The target was the Type III R-M EcoP15I C-terminal domain-containing protein from Bacteroidota.

Target sequence: MFTNNDTLSLFGKDTVLETWLVKDGYGFGAKVVEIKLKDYTAYSCGKHLYFIEAGINENDMVALLDKYQQEPSFSPENIVVFGYSFNFSQTEMLRKNLFVLRDSKSLKANFDIRY

Starting nanobody, numbered sequentially along the chain: QVQLQESGGGLVQPGGSLRLSCAASGDLSGVNAVGWYRQAPGHQRELVAVKSSSGNTEYTESVKGRFTISRDNARKMVYLQMNSLKPEDTAVYYCNALALYRRSGTLYLYDYWGQGTQVTVSS

Backbone model:
Amino acid sequence: MFTNNDTLSLFGKDTVLETWLVKDGYGFGAKVVEIKLKDYTAYSCGKHLYFIEAGINENDMVALLDKYQQEPSFSPENIVVFGYSFNFSQTEMLRKNLFVLRDSKSLKANFDIRY
Amino acid sequence: QVQLQESGGGLVQPGGSLRLSCAASGDLSGVNAVGWYRQAPGHQRELVAVKSSSGNTEYTESVKGRFTISRDNARKMVYLQMNSLKPEDTAVYYCNALALYRRSGTLYLYDYWGQGTQVTVSS
Repeated sequence: MFTNNDTLSLFGKDTVLETWLVKDGYGFGAKVVEIKLKDYTAYSCGKHLYFIEAGINENDMVALLDKYQQEPSFSPENIVVFGYSFNFSQTEMLRKNLFVLRDSKSLKANFDIRY
Repeated sequence: QVQLQESGGGLVQPGGSLRLSCAASGDLSGVNAVGWYRQAPGHQRELVAVKSSSGNTEYTESVKGRFTISRDNARKMVYLQMNSLKPEDTAVYYCNALALYRRSGTLYLYDYWGQGTQVTVSS
């Protein structure tokens, strides 16, 4: 059986990201911005924010919430997570935090786990 | 600190109803969302319902139209009304509260859980 490390080493982060950019309608050549959290990097394109690599921690999740609260121009509406890189605690913490953000900021952030 | 204690679980027939209660105590001023999760034997814990402090709600698809989360702030209670119960609703149900605090410019996040109450749906 494949582990999350095996999946990324076979295809790489760039392959997953490009696949999702096409799936989400941005296409090849779309401009992607790296979003540096405390100890983790996510990838932004248009209204999507992609979490692909393993290793997100609680400080990164707090940093994400803080970025939404402090930066009016930062308003991703679709949070996409590579399910092989996240465990239950990580996904549920992120989901709950985004629900609270939606409520306080009137954001319509959707949460999508992809494999 | 927040403490949560569930009650109201039990054995019920398919098609029946049950109301779970969650008593909250401690400093509730920072609580931004309350919710119910459930865990069946051999399965991961899953979200059932969540309610924000402003009153917005979300439900997992399998319980929409059957379950209702509500909150009584005066009594410091969170409820889950479960109607049209099915055997697949059998699980331990956990009350949850999410609190966010900003102190001296720093954002703090706390996730509080009860100990759970068993719901069993069988003939």

All structures and binding outcomes here were computational estimates, and none was measured.

## Variant 1: L98F/D111L

The main finding for L98F/D111L was that predicted binding stayed about the same. In CDR3, F98 kept the contact with target K96 and added target M93, N97 and V100. L111 lay against target E92 and M93 but gave up the salt bridge to target K96, and binder R102 lost its polar links to target D66 and Q69. Added packing may have offset these losses. The starting design remained the incumbent.

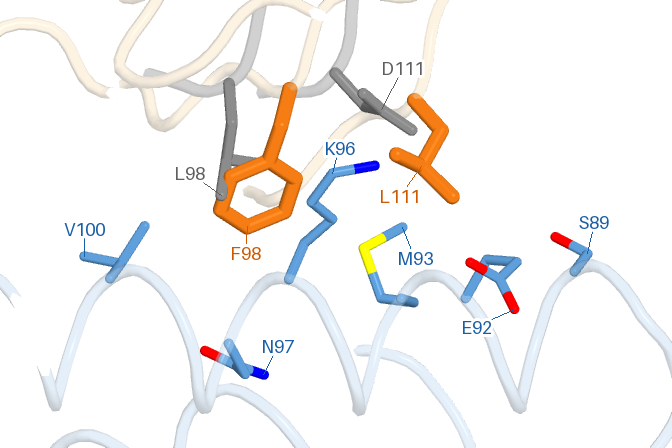
L98F/D111L beside target E92, M93, K96, N97 and V100, with old side chains gray, new ones orange and target residues blue. In every panel, a dashed line is a polar contact in that particular model; the discussion ignores those that don't recur across predictions.

## Variant 2: N96Q

With N96Q, the target was predicted to be held more weakly. N96 in CDR3 had hydrogen-bonded to target K96. The longer glutamine may have misplaced the amide, though no reliable pose emerged to confirm this. The edit was dropped.

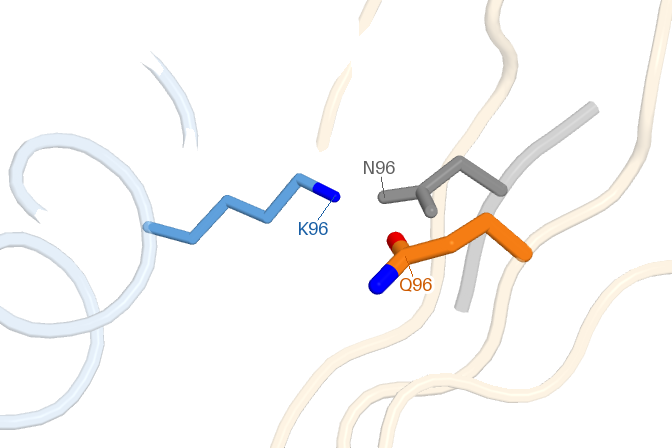
N96Q beside target K96.

## Variant 3: V50T/L109V/D111F

Once V50T/L109V/D111F was made, the modelled interaction was severely undermined. In the incumbent, V50 in CDR2 touched target F99, L109 and D111 in CDR3 touched target M93, and D111 paired with target K96. The variant could not be placed confidently, so lost packing and lost charge were both possible causes. The incumbent stood.

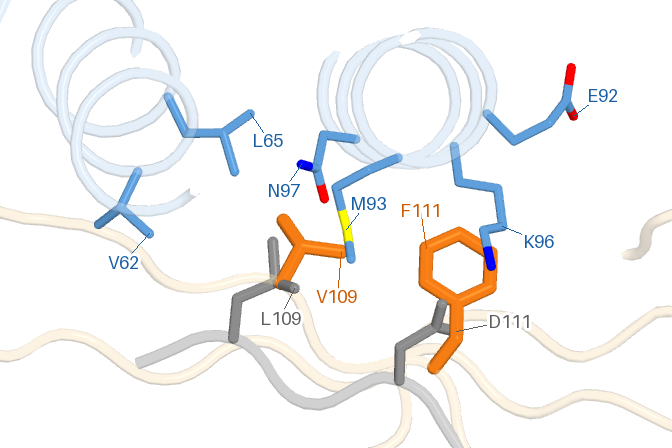
L109V/D111F laid onto the earlier design's pose, near target V62, L65, E92, M93 and K96.

## Variant 4: S52Y/N96Y/L107I

As for S52Y/N96Y/L107I, predicted binding suffered greatly. Binder S52 (CDR2) and N96 had hydrogen-bonded to target D103 and K96, respectively, while L107 (CDR3) rested on target V62 and L65. Tyrosines may have crowded the two small polar sites, but there was no dependable structure to check. None of the edits was kept.

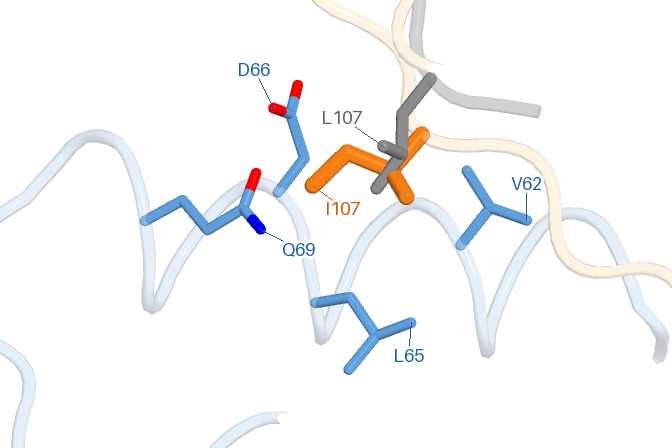
L107I laid onto the earlier design's pose, near target V62, L65, D66 and Q69.

## Variant 5: K51T/S52N/S54L

Computed binding after K51T/S52N/S54L was reduced. In CDR2, both serines had hydrogen-bonded to target D103, whereas K51 only grazed target F99. Removing two hydroxyls suited to a carboxylate was a plausible cost, although the new pose was uncertain. The incumbent was retained.

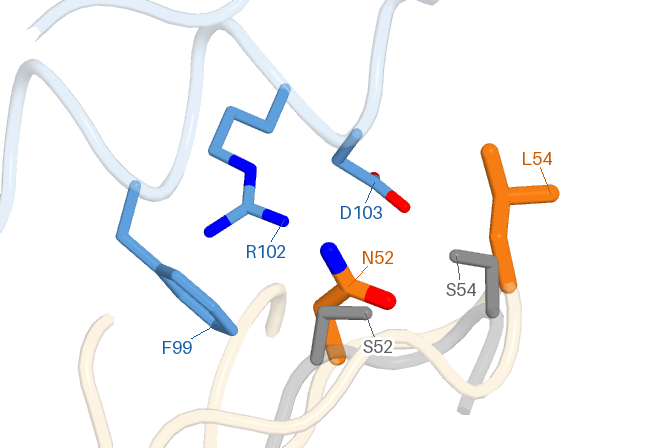
S52N/S54L beside target F99, R102 and D103.

## Variant 6: A33L

When the binder carried A33L, its predicted affinity rose sharply. Alanine at this CDR1 position had reached only target F99, while leucine also reached target K96 and V100. It probably filled space against a nonpolar patch that included the lysine's hydrocarbon stem. This variant became the incumbent.

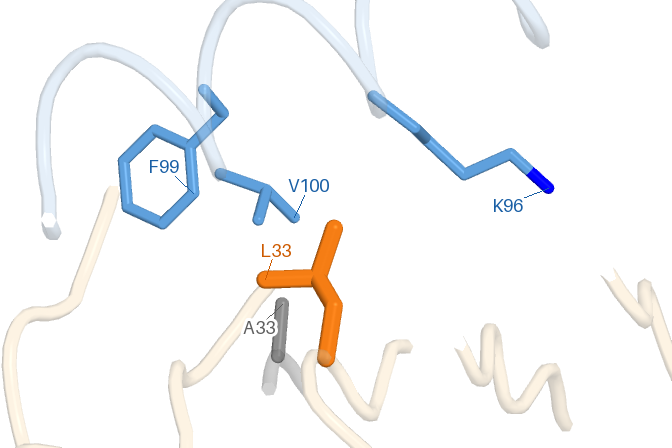
A33L beside target K96, F99 and V100.

## Variant 7: L33Y

The point to note about L33Y was that it weakened the predicted interaction. Tyrosine kept target K96 and F99 but lost target V100, although binder L98 gained target M93. The flat ring seemed to fit this patch less well than leucine, which stayed.

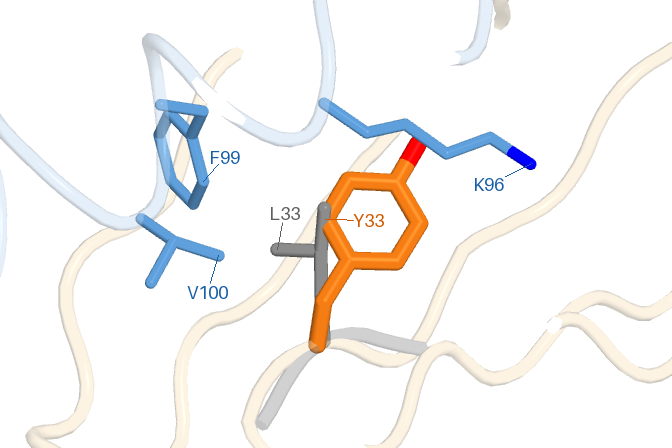
L33Y beside target K96, F99 and V100.

## Variant 8: S53R/N56L/L100V

With S53R/N56L/L100V, the target was expected to be held more tightly. In CDR2, N56L traded a hydrogen bond to target D103 for packing against target F99 and R102, and the new R53 merely brushed target D103. In CDR3, binder V100 kept leucine's contacts with target L65 and V100, while binder L109 lost target M93. The L56 packing offered a plausible explanation, but no edit was tested alone. All three were carried forward.

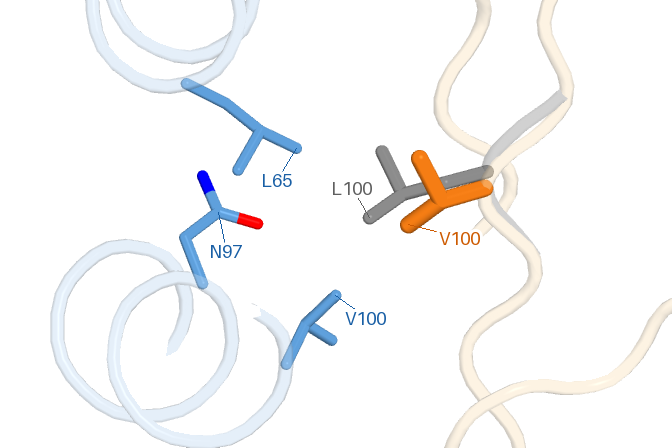
Binder L100V beside target L65, N97 and V100.

## Variant 9: N96F/L98G/L107F

Once N96F/L98G/L107F was introduced, the computed interaction was weakened. F96 touched target K96 without the former hydrogen bond, and G98 lost leucine's hold on target M93 and K96. The pose shifted, taking binder position 107 from target V62, L65 and D66 to target Q69, V100 and L101. New contacts, including a hydrogen bond from binder T106 to target D66, apparently did not compensate. The incumbent stood.

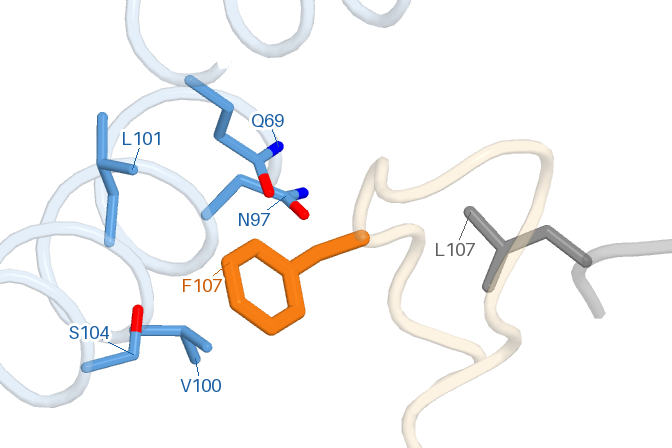
L107F with the old binder laid onto the new pose, near target Q69, V100 and L101.

## Variant 10: N32R/L107F

In the case of N32R/L107F, predicted binding suffered badly. R32 in CDR1 leaned on target V100, which asparagine had only skimmed. F107 exchanged target V62 for target Q69, binder R102 lost its hydrogen bond to that glutamine, and binder V100 left target L65. The ring may have disturbed its neighbors, though a cost from R32 could not be excluded. Both edits were discarded.

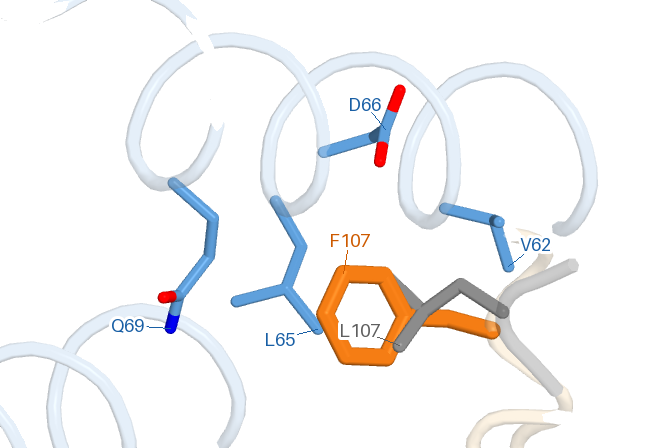
L107F beside target V62, L65, D66 and Q69.

## Variant 11: L33S/T57S/L107F

Modelled binding after L33S/T57S/L107F was greatly reduced. The edits replaced the leucines covering target K96, F99 and V100 and target V62, L65 and D66, while T57 in CDR2 had scarcely met target F99. Loss of the leucine packing was a likely cause, but no trustworthy pose was obtained. The incumbent was unchanged.

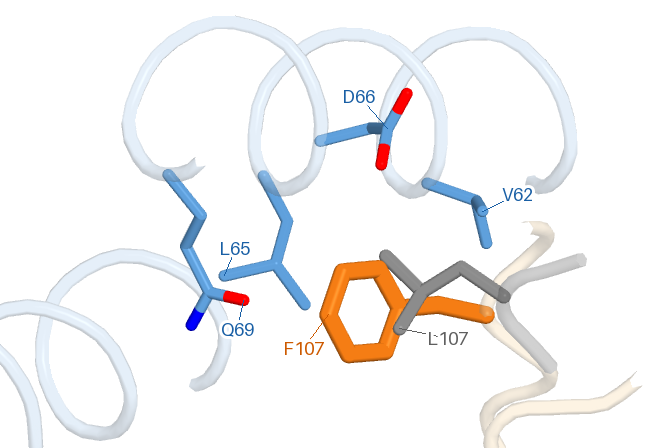
L107F near target V62, L65, D66 and Q69.

## Variant 12: D111P

When the binder carried D111P, its expected affinity fell steeply. Aspartate had touched target M93 and formed a salt bridge with target K96, whereas proline met target G27 and F28 in a different pose. Since variant 1 had tolerated losing that bridge alongside L98F, proline's backbone constraint may have added to the damage. D111 was kept.

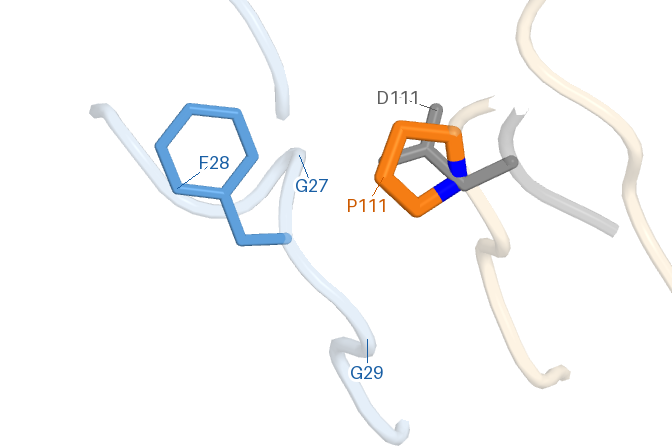
D111P with the old binder laid onto the new pose, near target G27, F28 and G29.

## Variant 13: L109F

The upshot of L109F was a weaker predicted interaction. Phenylalanine kept target M61 and V62 and added target E58, L65 and N97. However, binder V100 lost target L65 and binder L107 lost target D66, suggesting that the ring gained contacts at its neighbors' expense. L109 stayed.

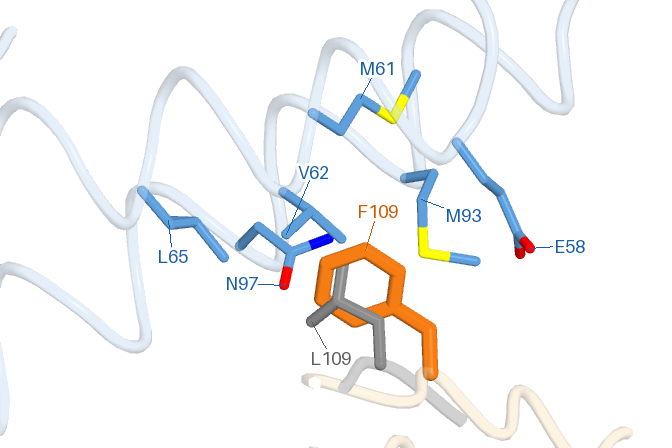
L109F beside target E58, M61, V62, L65 and N97.

## Variant 14: L33V/L98D

With L33V/L98D, the target was predicted to be held far more weakly. The shorter V33 no longer reached target V100. D98 lost target M93 and touched target K96 without forming a salt bridge. Thinner packing and a poorly compensated charge could both have contributed. Neither edit was adopted.

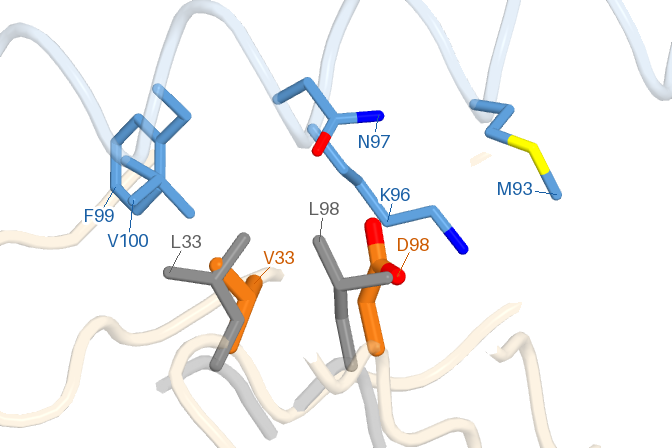
L33V/L98D beside target M93, K96, F99 and V100.

## Variant 15: L33I/S54A

Once L33I/S54A was made, the modelled interaction was undermined. I33 still met target K96, F99 and V100, and A54 still hydrogen-bonded to target D103, through its backbone. The contacts therefore explained little, leaving altered branching or the missing hydroxyl as possibilities. The incumbent remained.

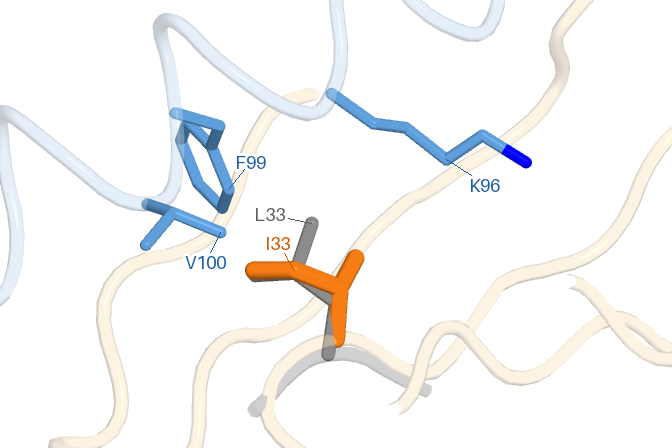
L33I beside target K96, F99 and V100.

## Variant 16: G30R/L98Y

Predicted binding after G30R/L98Y was improved. Position 30 in CDR1 made no lasting target contact before or after. Y98 kept target M93 and K96, added target N97 and V100, and hydrogen-bonded to that asparagine. Binder Y37 gained target K96, while binder D111 lost target M93. A ring with a polar tip appeared to suit this mixed surface, though its effect was not separated from G30R. Both edits entered the incumbent.

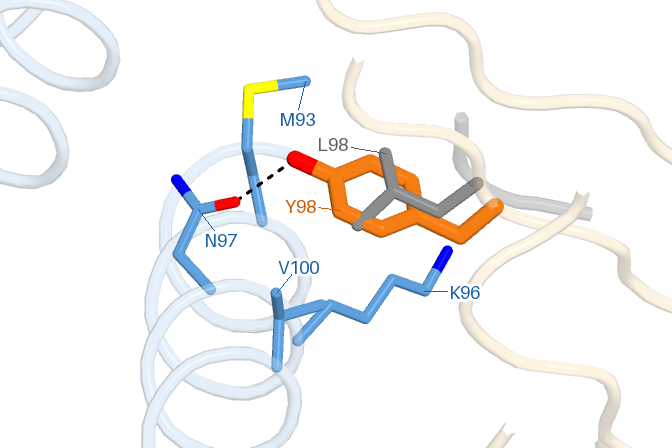
L98Y beside target M93, K96, N97 and V100.

## What the predictions favored

Variant 16 was the best overall, carrying G30R/A33L/S53R/N56L/L98Y/L100V, and was predicted to bind far better than the start.

Final sequence: QVQLQESGGGLVQPGGSLRLSCAASGDLSRVNLVGWYRQAPGHQRELVAVKSRSGLTEYTESVKGRFTISRDNARKMVYLQMNSLKPEDTAVYYCNAYAVYRRSGTLYLYDYWGQGTQVTVSS

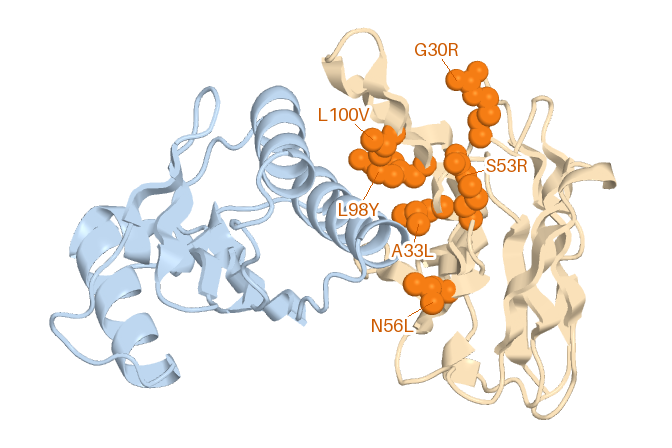
The final complex, with the target pale blue, the binder pale orange and side chains differing from the start as orange spheres.

The predictions favored nonpolar coverage of the target helix bearing M93, K96, F99 and V100. Leucine at binder position 33 had the clearest support, while Y98 and L56 extended that coverage within combined edits. Binder V100, L107 and L109 supplied aliphatic packing across target M61, V62 and L65, and framework Y37, Q44, R45 and W113 gathered around target F88.

The favored design also kept its polar partners: binder S52 and S54 for target D103, binder N96 and D111 for target K96, binder Y37 for target E92, binder E58 for target R102, and binder R102 for target D66 and Q69.

Single edits argued against binder Y33, Q96, F109 and P111. Combined edits cautioned, less specifically, against small residues at 33, glycine or aspartate at 98, phenylalanine at 107, and replacing S52 or S54. Overall, the predictions favored added bulk where it extended packing while largely preserving the neighboring contacts.